Researcher: A tryptophan on a helix marks this site on our target, a KTSC domain-containing protein.

The target sequence is: MNKINVHSSMLATVGYDSQDRYLEVEFVKGGTYAYYNVPENVFQNLLKAKSLGQFMWANIIDHYAYKKIEKKKKSTKK

The starting nanobody, numbered sequentially along its chain, is: EVQLLESGGGLVQPGGSLRLSCAASGFTFSDYAMSWVRQAPGKGPEWVSGITKDSGLIYYADSVKGRFTISRDNSKNTLYLQMNSLRAEDTAVYYCAKHNKYRDSGGPSYYRGQGTLVTVSS

Backbone model:
């Protein structure tokens, strides 16, 4: 999955996998989130938005099933 | 029934501060992202700030960044907006907004309350 660095005060990178309809967003603060079953046109509209942060809040946050990506440490314990 | 009751608005001079509150009921507040949306006279709505259910992700519009602080208290079912360094351009009705989940696609993208008026004028 290719990730794109974006010019936003809120978002750092955005990645999309059209086969799985899978969107991954890294926020400047707050970590990385996976969004599932996101149509490709929604991803393309995100990239075109005047404010990527506002588009996220208006159209994606809570609107699609999601998971915070917690590298290697979510509920796992040694 | 979802109920969102905003309060804390009023008249304030430029440079002043106000703290808005939103009392939520009729849904499991701690499961939802929440936002503040404002609408100035004669203009469309503007998404001012948002906060996820665990406060792990927070959004501010560029127009308010550094001046406004969103927070929530899930034990009190309450959303807050601390507004500092207020300007005339911040004059609007401020709405508390509950985001709708993906599985609730049969209705609007969010539900909002009646709003609270903030007037910034010298």
């Amino acid at each position: 999955m290719n990730k794109i660095n974006v010019h936003s005060s809120m978002l750092a990178t955005v990645g999309y996998d059209s086969q799985d309809r899978y969107l991954e967003v890294e926020f400047v603060k707050g970590g990385t989130y996976a969004y599932y079953n996101v149509p490709e046109n929604v991803f393309q509209n995100l990239l075109k938005a005047k404010s990527l942060g506002q588009f996220m809040w208006a159209n994606i946050i809570d609107h699609y099933a999601y998971k915070k990506i917690e590298k290697k440490k979510k509920s796992t314990k040694k | 029934e979802v109920q969102l009751l905003e309060s804390g608005g009023g008249l304030v001079q430029p440079g002043g501060s106000l703290r808005l509150s939103c009392a939520a009921s009729g849904f499991t507040f701690s499961d939802y992202a929440m936002s503040w949306v404002r609408q100035a006279p004669g203009k469309g709505p503007e998404w001012v700030s948002g906060i996820t259910k665990d406060s792990g992700l927070i959004y501010y519009a560029d127009s308010v960044k550094g001046r406004f602080t969103i927070s929530r208290d899930n034990s009190k079912n309450t959303l807050y907006l601390q507004m500092n360094s207020l300007r005339a351009e911040d004059t609007a009705v401020y709405y508390c907004a509950k985001h709708n989940k993906y599985r609730d696609s049969g209705g609007p993208s969010y539900y909002r309350g009646q709003g609270t008026l903030v007037t910034v004028s010298s």

Modeller: Every structure and outcome here is a prediction, with no experimental measurement behind it. All replacements are in the nanobody, and each design is compared with the baseline, the best so far.

Researcher: The starting nanobody has no reliable placement, so its contacts are unknown. What does His99Asn in CDR3 do?

Modeller: It is predicted to improve binding and becomes the baseline. Asn99 hydrogen-bonds to the target's Trp57 and Ile61 backbone and to His63, resting against Asp62 and His63. Its compact amide probably suits these polar groups better than a ring does.

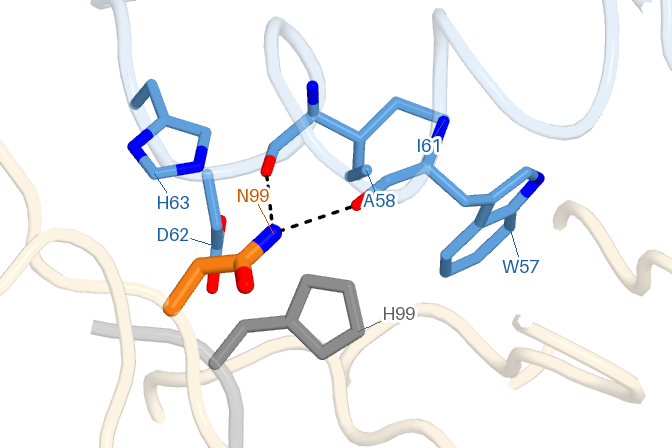
His99Asn, with the old side chain gray, the new one orange, and target residues including Trp57, Ile61 and His63 blue. Here and below, any dashes link polar atoms that lie close in one sampled model; some don't hold up in repeat predictions, and the text doesn't count them.

Researcher: Ala33 lies against target Asp62 and bonds to it through its backbone, while Thr52 grazes target Trp57. What about Ala33Phe+Thr52Val?

Modeller: That ranks far worse, with no dependable pose. A ring may not fit at position 33, though either replacement could be responsible.

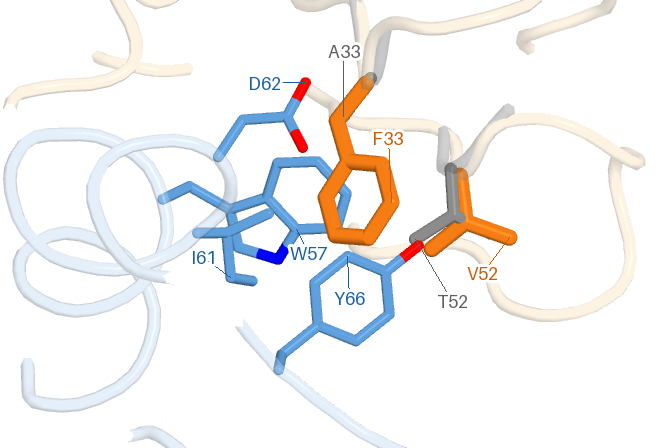
Ala33Phe+Thr52Val overlaid on the earlier pose, with target Trp57, Asp62 and Tyr66.

Researcher: And Asp31Asn+Ala33Tyr? Asp31 only brushes target Asp62, the partner of Ala33.

Modeller: The predicted effect is strongly negative, and the placement is uncertain. A second aromatic at 33 again suggests crowding, without isolating it.

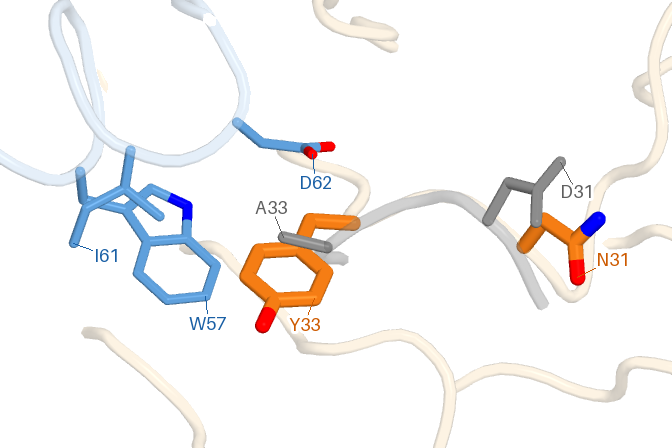
Asp31Asn+Ala33Tyr with target Trp57, Ile61 and Asp62.

Researcher: Asn100 hydrogen-bonds through its backbone to target His63. Does Asn100Asp matter?

Modeller: Predicted affinity is essentially unchanged, so the baseline stays. The bond persists, plausibly because it needs no particular side chain. Binder Tyr102 and Pro108 gain contact with target Tyr64 and His63 respectively, while Ala33 loses its packing against target Asp62.

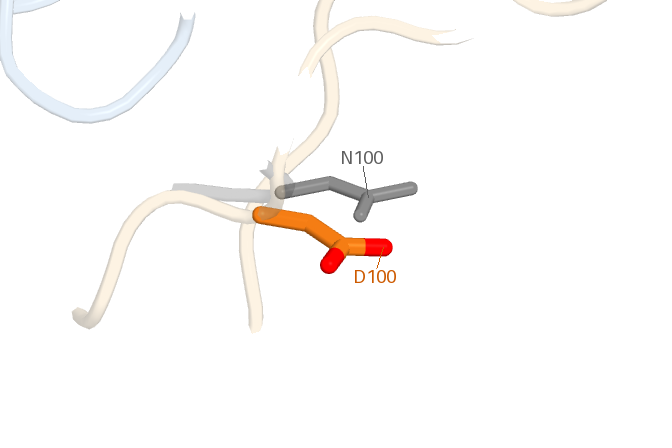
Asn100Asp, with no target residue near enough to show.

Researcher: Asn99 holds its hydrogen bonds, and Lys101 touches target Asp62, pairing backbone to backbone. How does Asn99Trp+Lys101Asn fare?

Modeller: It is expected to hurt badly. No clear pose emerges, perhaps because tryptophan cannot fit where the amide does.

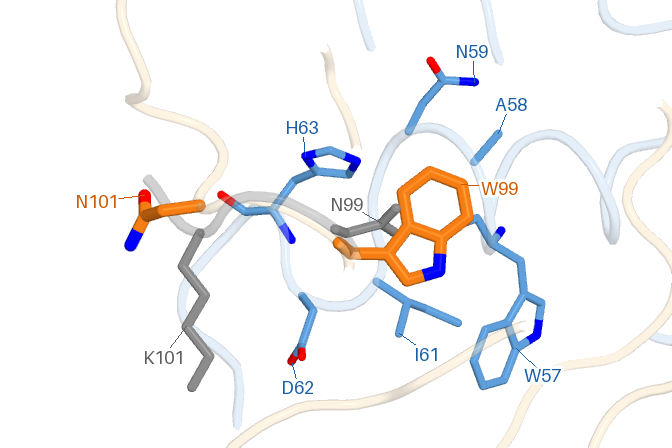
Asn99Trp+Lys101Asn overlaid on the earlier pose, with target Trp57, Asp62 and His63.

Researcher: Tyr59 in CDR2 covers target Met10, Gly53 and Trp57. What happens with Tyr59Val?

Modeller: Predicted affinity decreases sharply, and the pose becomes unreliable. Valine is probably too short to span that patch.

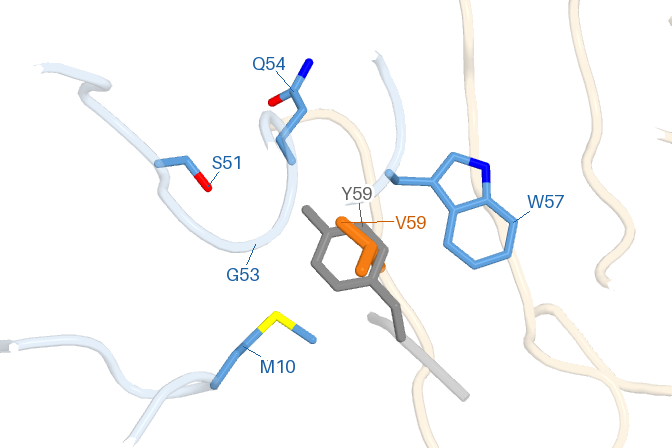
Tyr59Val with target Met10, Gly53 and Trp57.

Researcher: What of Tyr32His+Gly50Val? Tyr32 skims target Asp62, and Gly50 skims target Trp57.

Modeller: This design ranks far worse and has no settled placement. Glycine may leave room for the target's tryptophan, but the two effects cannot be separated.

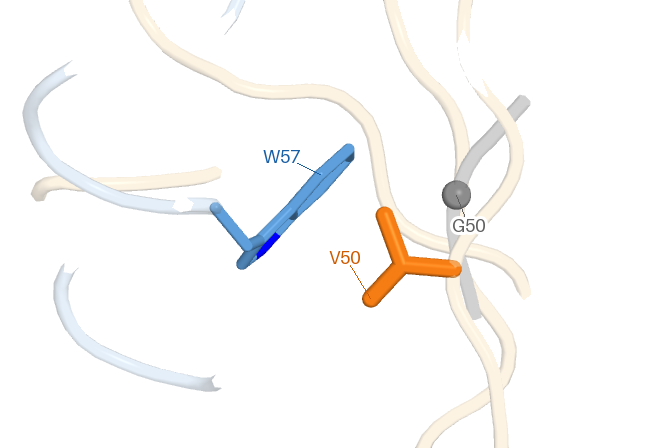
Gly50Val with target Trp57.

Researcher: Thr52Leu+Lys101Gln changes the light contact with target Trp57 and the residue paired with target Asp62. The result?

Modeller: The predicted effect is positive, and both carry forward. Leu52 nestles against target Tyr33 and Trp57, Gln101 against target His63, and binder Tyr102 against target His63 and Tyr64. Ala33 loses its packing on target Asp62. Better coverage of aromatic surface may explain the gain, with neither replacement isolated.

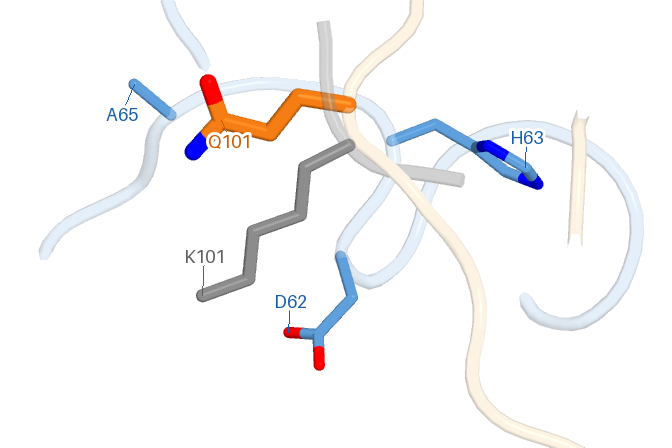
Lys101Gln with target Asp62, His63 and Ala65.

Researcher: Gly50 and Ser109 just reach target Trp57 and His63 respectively. What about Gly50Asp+Ser109Lys?

Modeller: The pair is predicted to impair binding severely, leaving no trustworthy pose. A carboxylate crowded against the tryptophan is one possible cause.

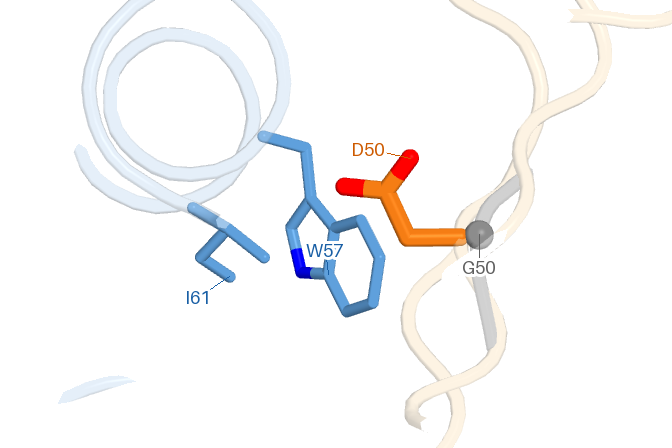
Gly50Asp overlaid on the earlier pose, with target Trp57 and Ile61.

Researcher: Lys53 grazes target Tyr66, and Pro108 has no consistent partner. How does Lys53His+Pro108Asn compare?

Modeller: It ranks better and becomes the baseline. His53 hydrogen-bonds to target Tyr66, Asn108 still has no steady contact, and Leu52 loses its packing against target Trp57. The new bond is a plausible reason, though position 108 could contribute indirectly.

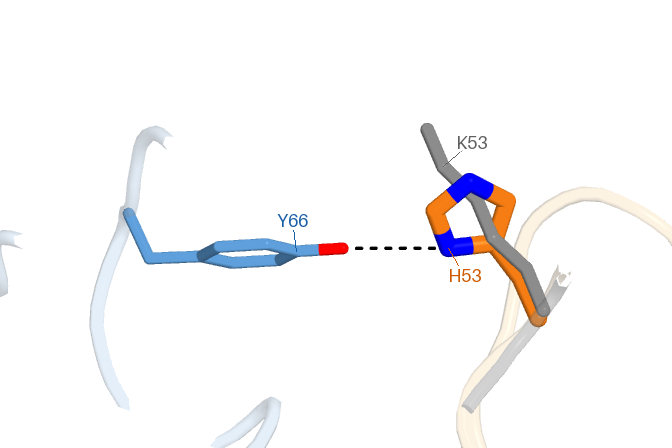
Lys53His with target Tyr66.

Researcher: Ser35 in CDR1 hardly meets target Trp57, and Asn100 has its backbone bond to target His63. And Ser35Val+Asn100Asp?

Modeller: Predicted affinity increases, so both are kept. Val35 presses against the tryptophan, and Asp100 retains the bond. Since Asn100Asp alone is neutral on an earlier baseline, valine's nonpolar contact is the likelier cause.

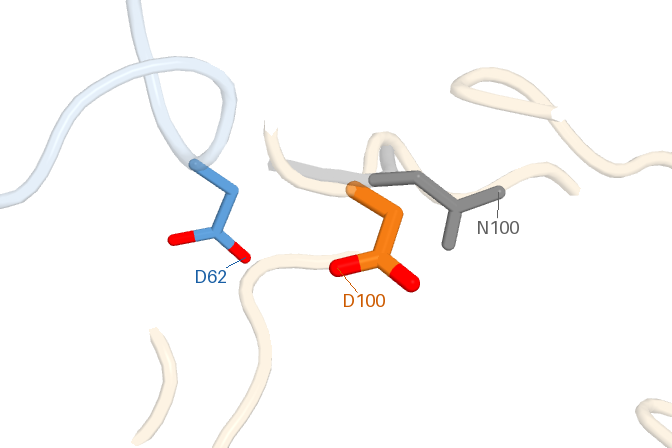
Asn100Asp with target Asp62.

Researcher: Consider Gly50Trp+Asn99Tyr, replacing the glycine beside target Trp57 and the amide bonded to that residue's backbone.

Modeller: It is expected to hurt greatly. The nanobody finds no convincing placement, and either large ring could obstruct it.

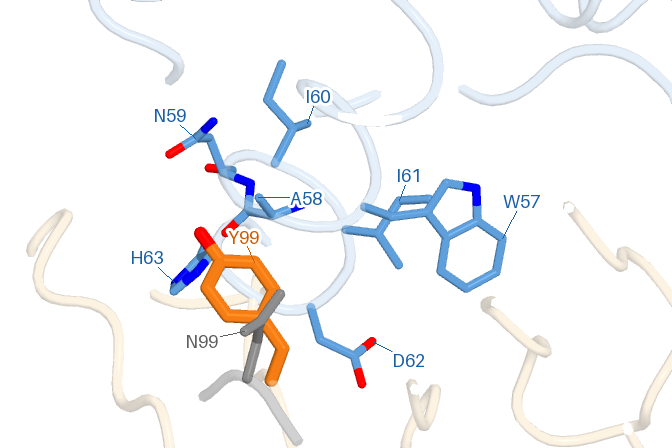
Asn99Tyr overlaid on the earlier pose, with target Trp57, Ile61 and His63.

Researcher: What about Tyr32Arg+Asn99Leu? Tyr32 brushes target Asp62, and Asn99 bonds to target Trp57, Ile61 and His63.

Modeller: It ranks far worse. Arg32 forms a salt bridge with target Asp62, and Ala33 regains packing there. Leu99 touches target Trp57, Ile61 and Asp62 but makes no hydrogen bonds. Binder Gln101 loses its hold on target Asp62 and His63, and Tyr102 its bond to target Asn59. Leucine is close to asparagine in size, so filling the space is apparently not enough.

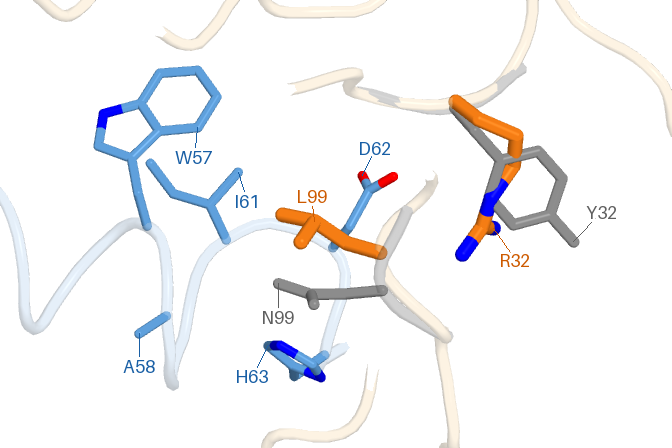
Tyr32Arg+Asn99Leu with target Trp57, Ile61 and Asp62.

Researcher: Tyr59 now covers target Met10, Gly53, Gln54 and Trp57, and Asn99 keeps its bonds. What follows from Tyr59Ile+Asn99Val?

Modeller: A large decrease in predicted affinity, with no reliable pose. These branched side chains offer neither a broad ring nor an amide, and either loss might suffice.

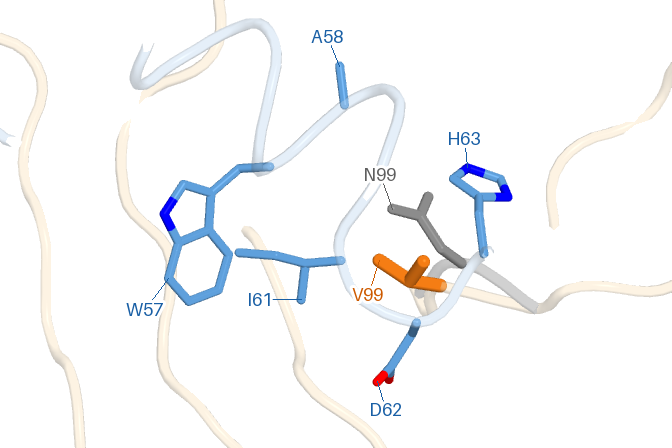
Asn99Val overlaid on the earlier pose, with target Trp57, Ile61 and His63.

Researcher: Leu52 rests on target Tyr33. How about Leu52Ser+Asn99His, which also swaps the bonded amide for the original histidine?

Modeller: The predicted effect is heavily negative. The placement is uncertain, as at the start, which points to histidine, though lost leucine packing may contribute.

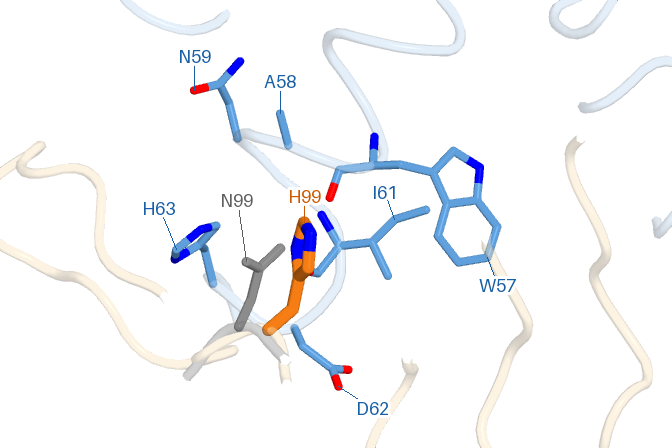
Asn99His overlaid on the earlier pose, with target Trp57, Asp62 and His63.

Researcher: With Gly50 bordering target Trp57 and His53 bonded to target Tyr66, what does Gly50Ala+His53Asp do?

Modeller: It is predicted to impair binding greatly, with no clear pose. Even a methyl may crowd position 50, or aspartate may be a poor substitute at 53.

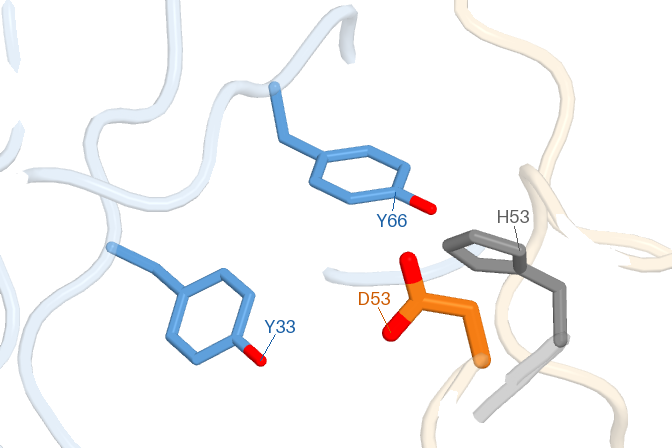
His53Asp with target Tyr33 and Tyr66.

Researcher: And Leu52Phe+Tyr59Phe, at the contacts with target Tyr33 and the patch around target Met10 and Trp57?

Modeller: That ranks far worse and lacks a dependable pose. Extra bulk at 52 or the missing hydroxyl at 59 could matter, but the contacts do not settle it.

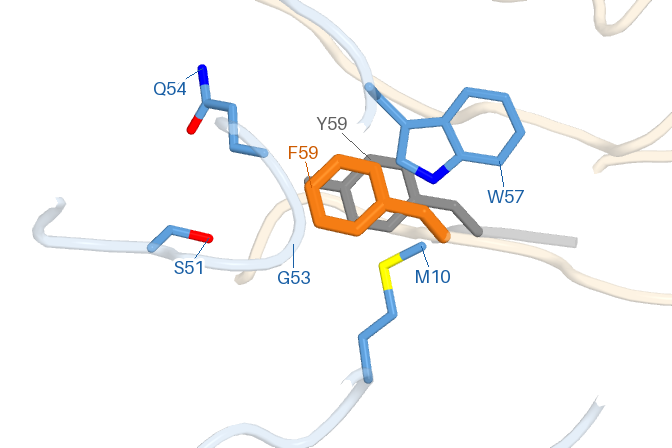
Tyr59Phe with target Met10, Gln54 and Trp57.

Researcher: Which design is best overall?

Modeller: The one carrying Ser35Val+Thr52Leu+Lys53His+His99Asn+Asn100Asp+Lys101Gln+Pro108Asn. It ranks far better than the start, with moderate confidence in its predicted interface.

Its sequence is: EVQLLESGGGLVQPGGSLRLSCAASGFTFSDYAMVWVRQAPGKGPEWVSGILHDSGLIYYADSVKGRFTISRDNSKNTLYLQMNSLRAEDTAVYYCAKNDQYRDSGGNSYYRGQGTLVTVSS

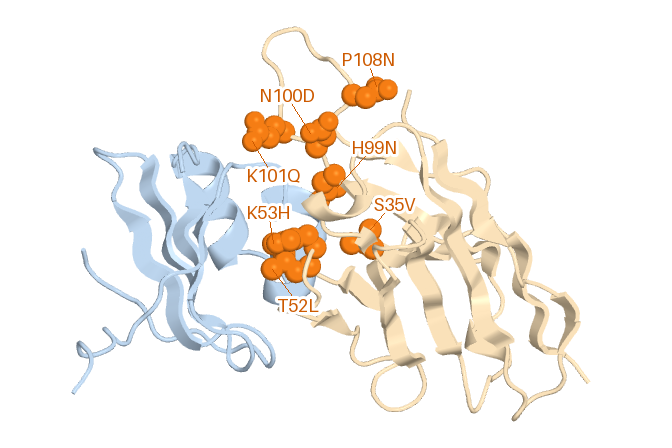
The whole final complex, with the target pale blue, the binder pale orange and side chains that differ from the start as orange spheres.

Researcher: So what does this target want from a binder?

Modeller: The predictions favor nonpolar and aromatic side chains around target Trp57, supplied by binder Val35, Trp47, Leu57 and Tyr59. Nearby, they favor Leu52 against target Tyr33 and His53 bonded to target Tyr66, though each arrives with another replacement. In CDR3, the clearest preference is a small amide at 99, bonding to the target's backbone and His63, while binder residues 100 to 102 add backbone bonds to target Asp62 and His63.

They disfavor aromatic or aliphatic side chains at 99 and shortening Tyr59. On the weaker evidence of paired replacements, they also favor keeping Ala33 small and position 50 a glycine.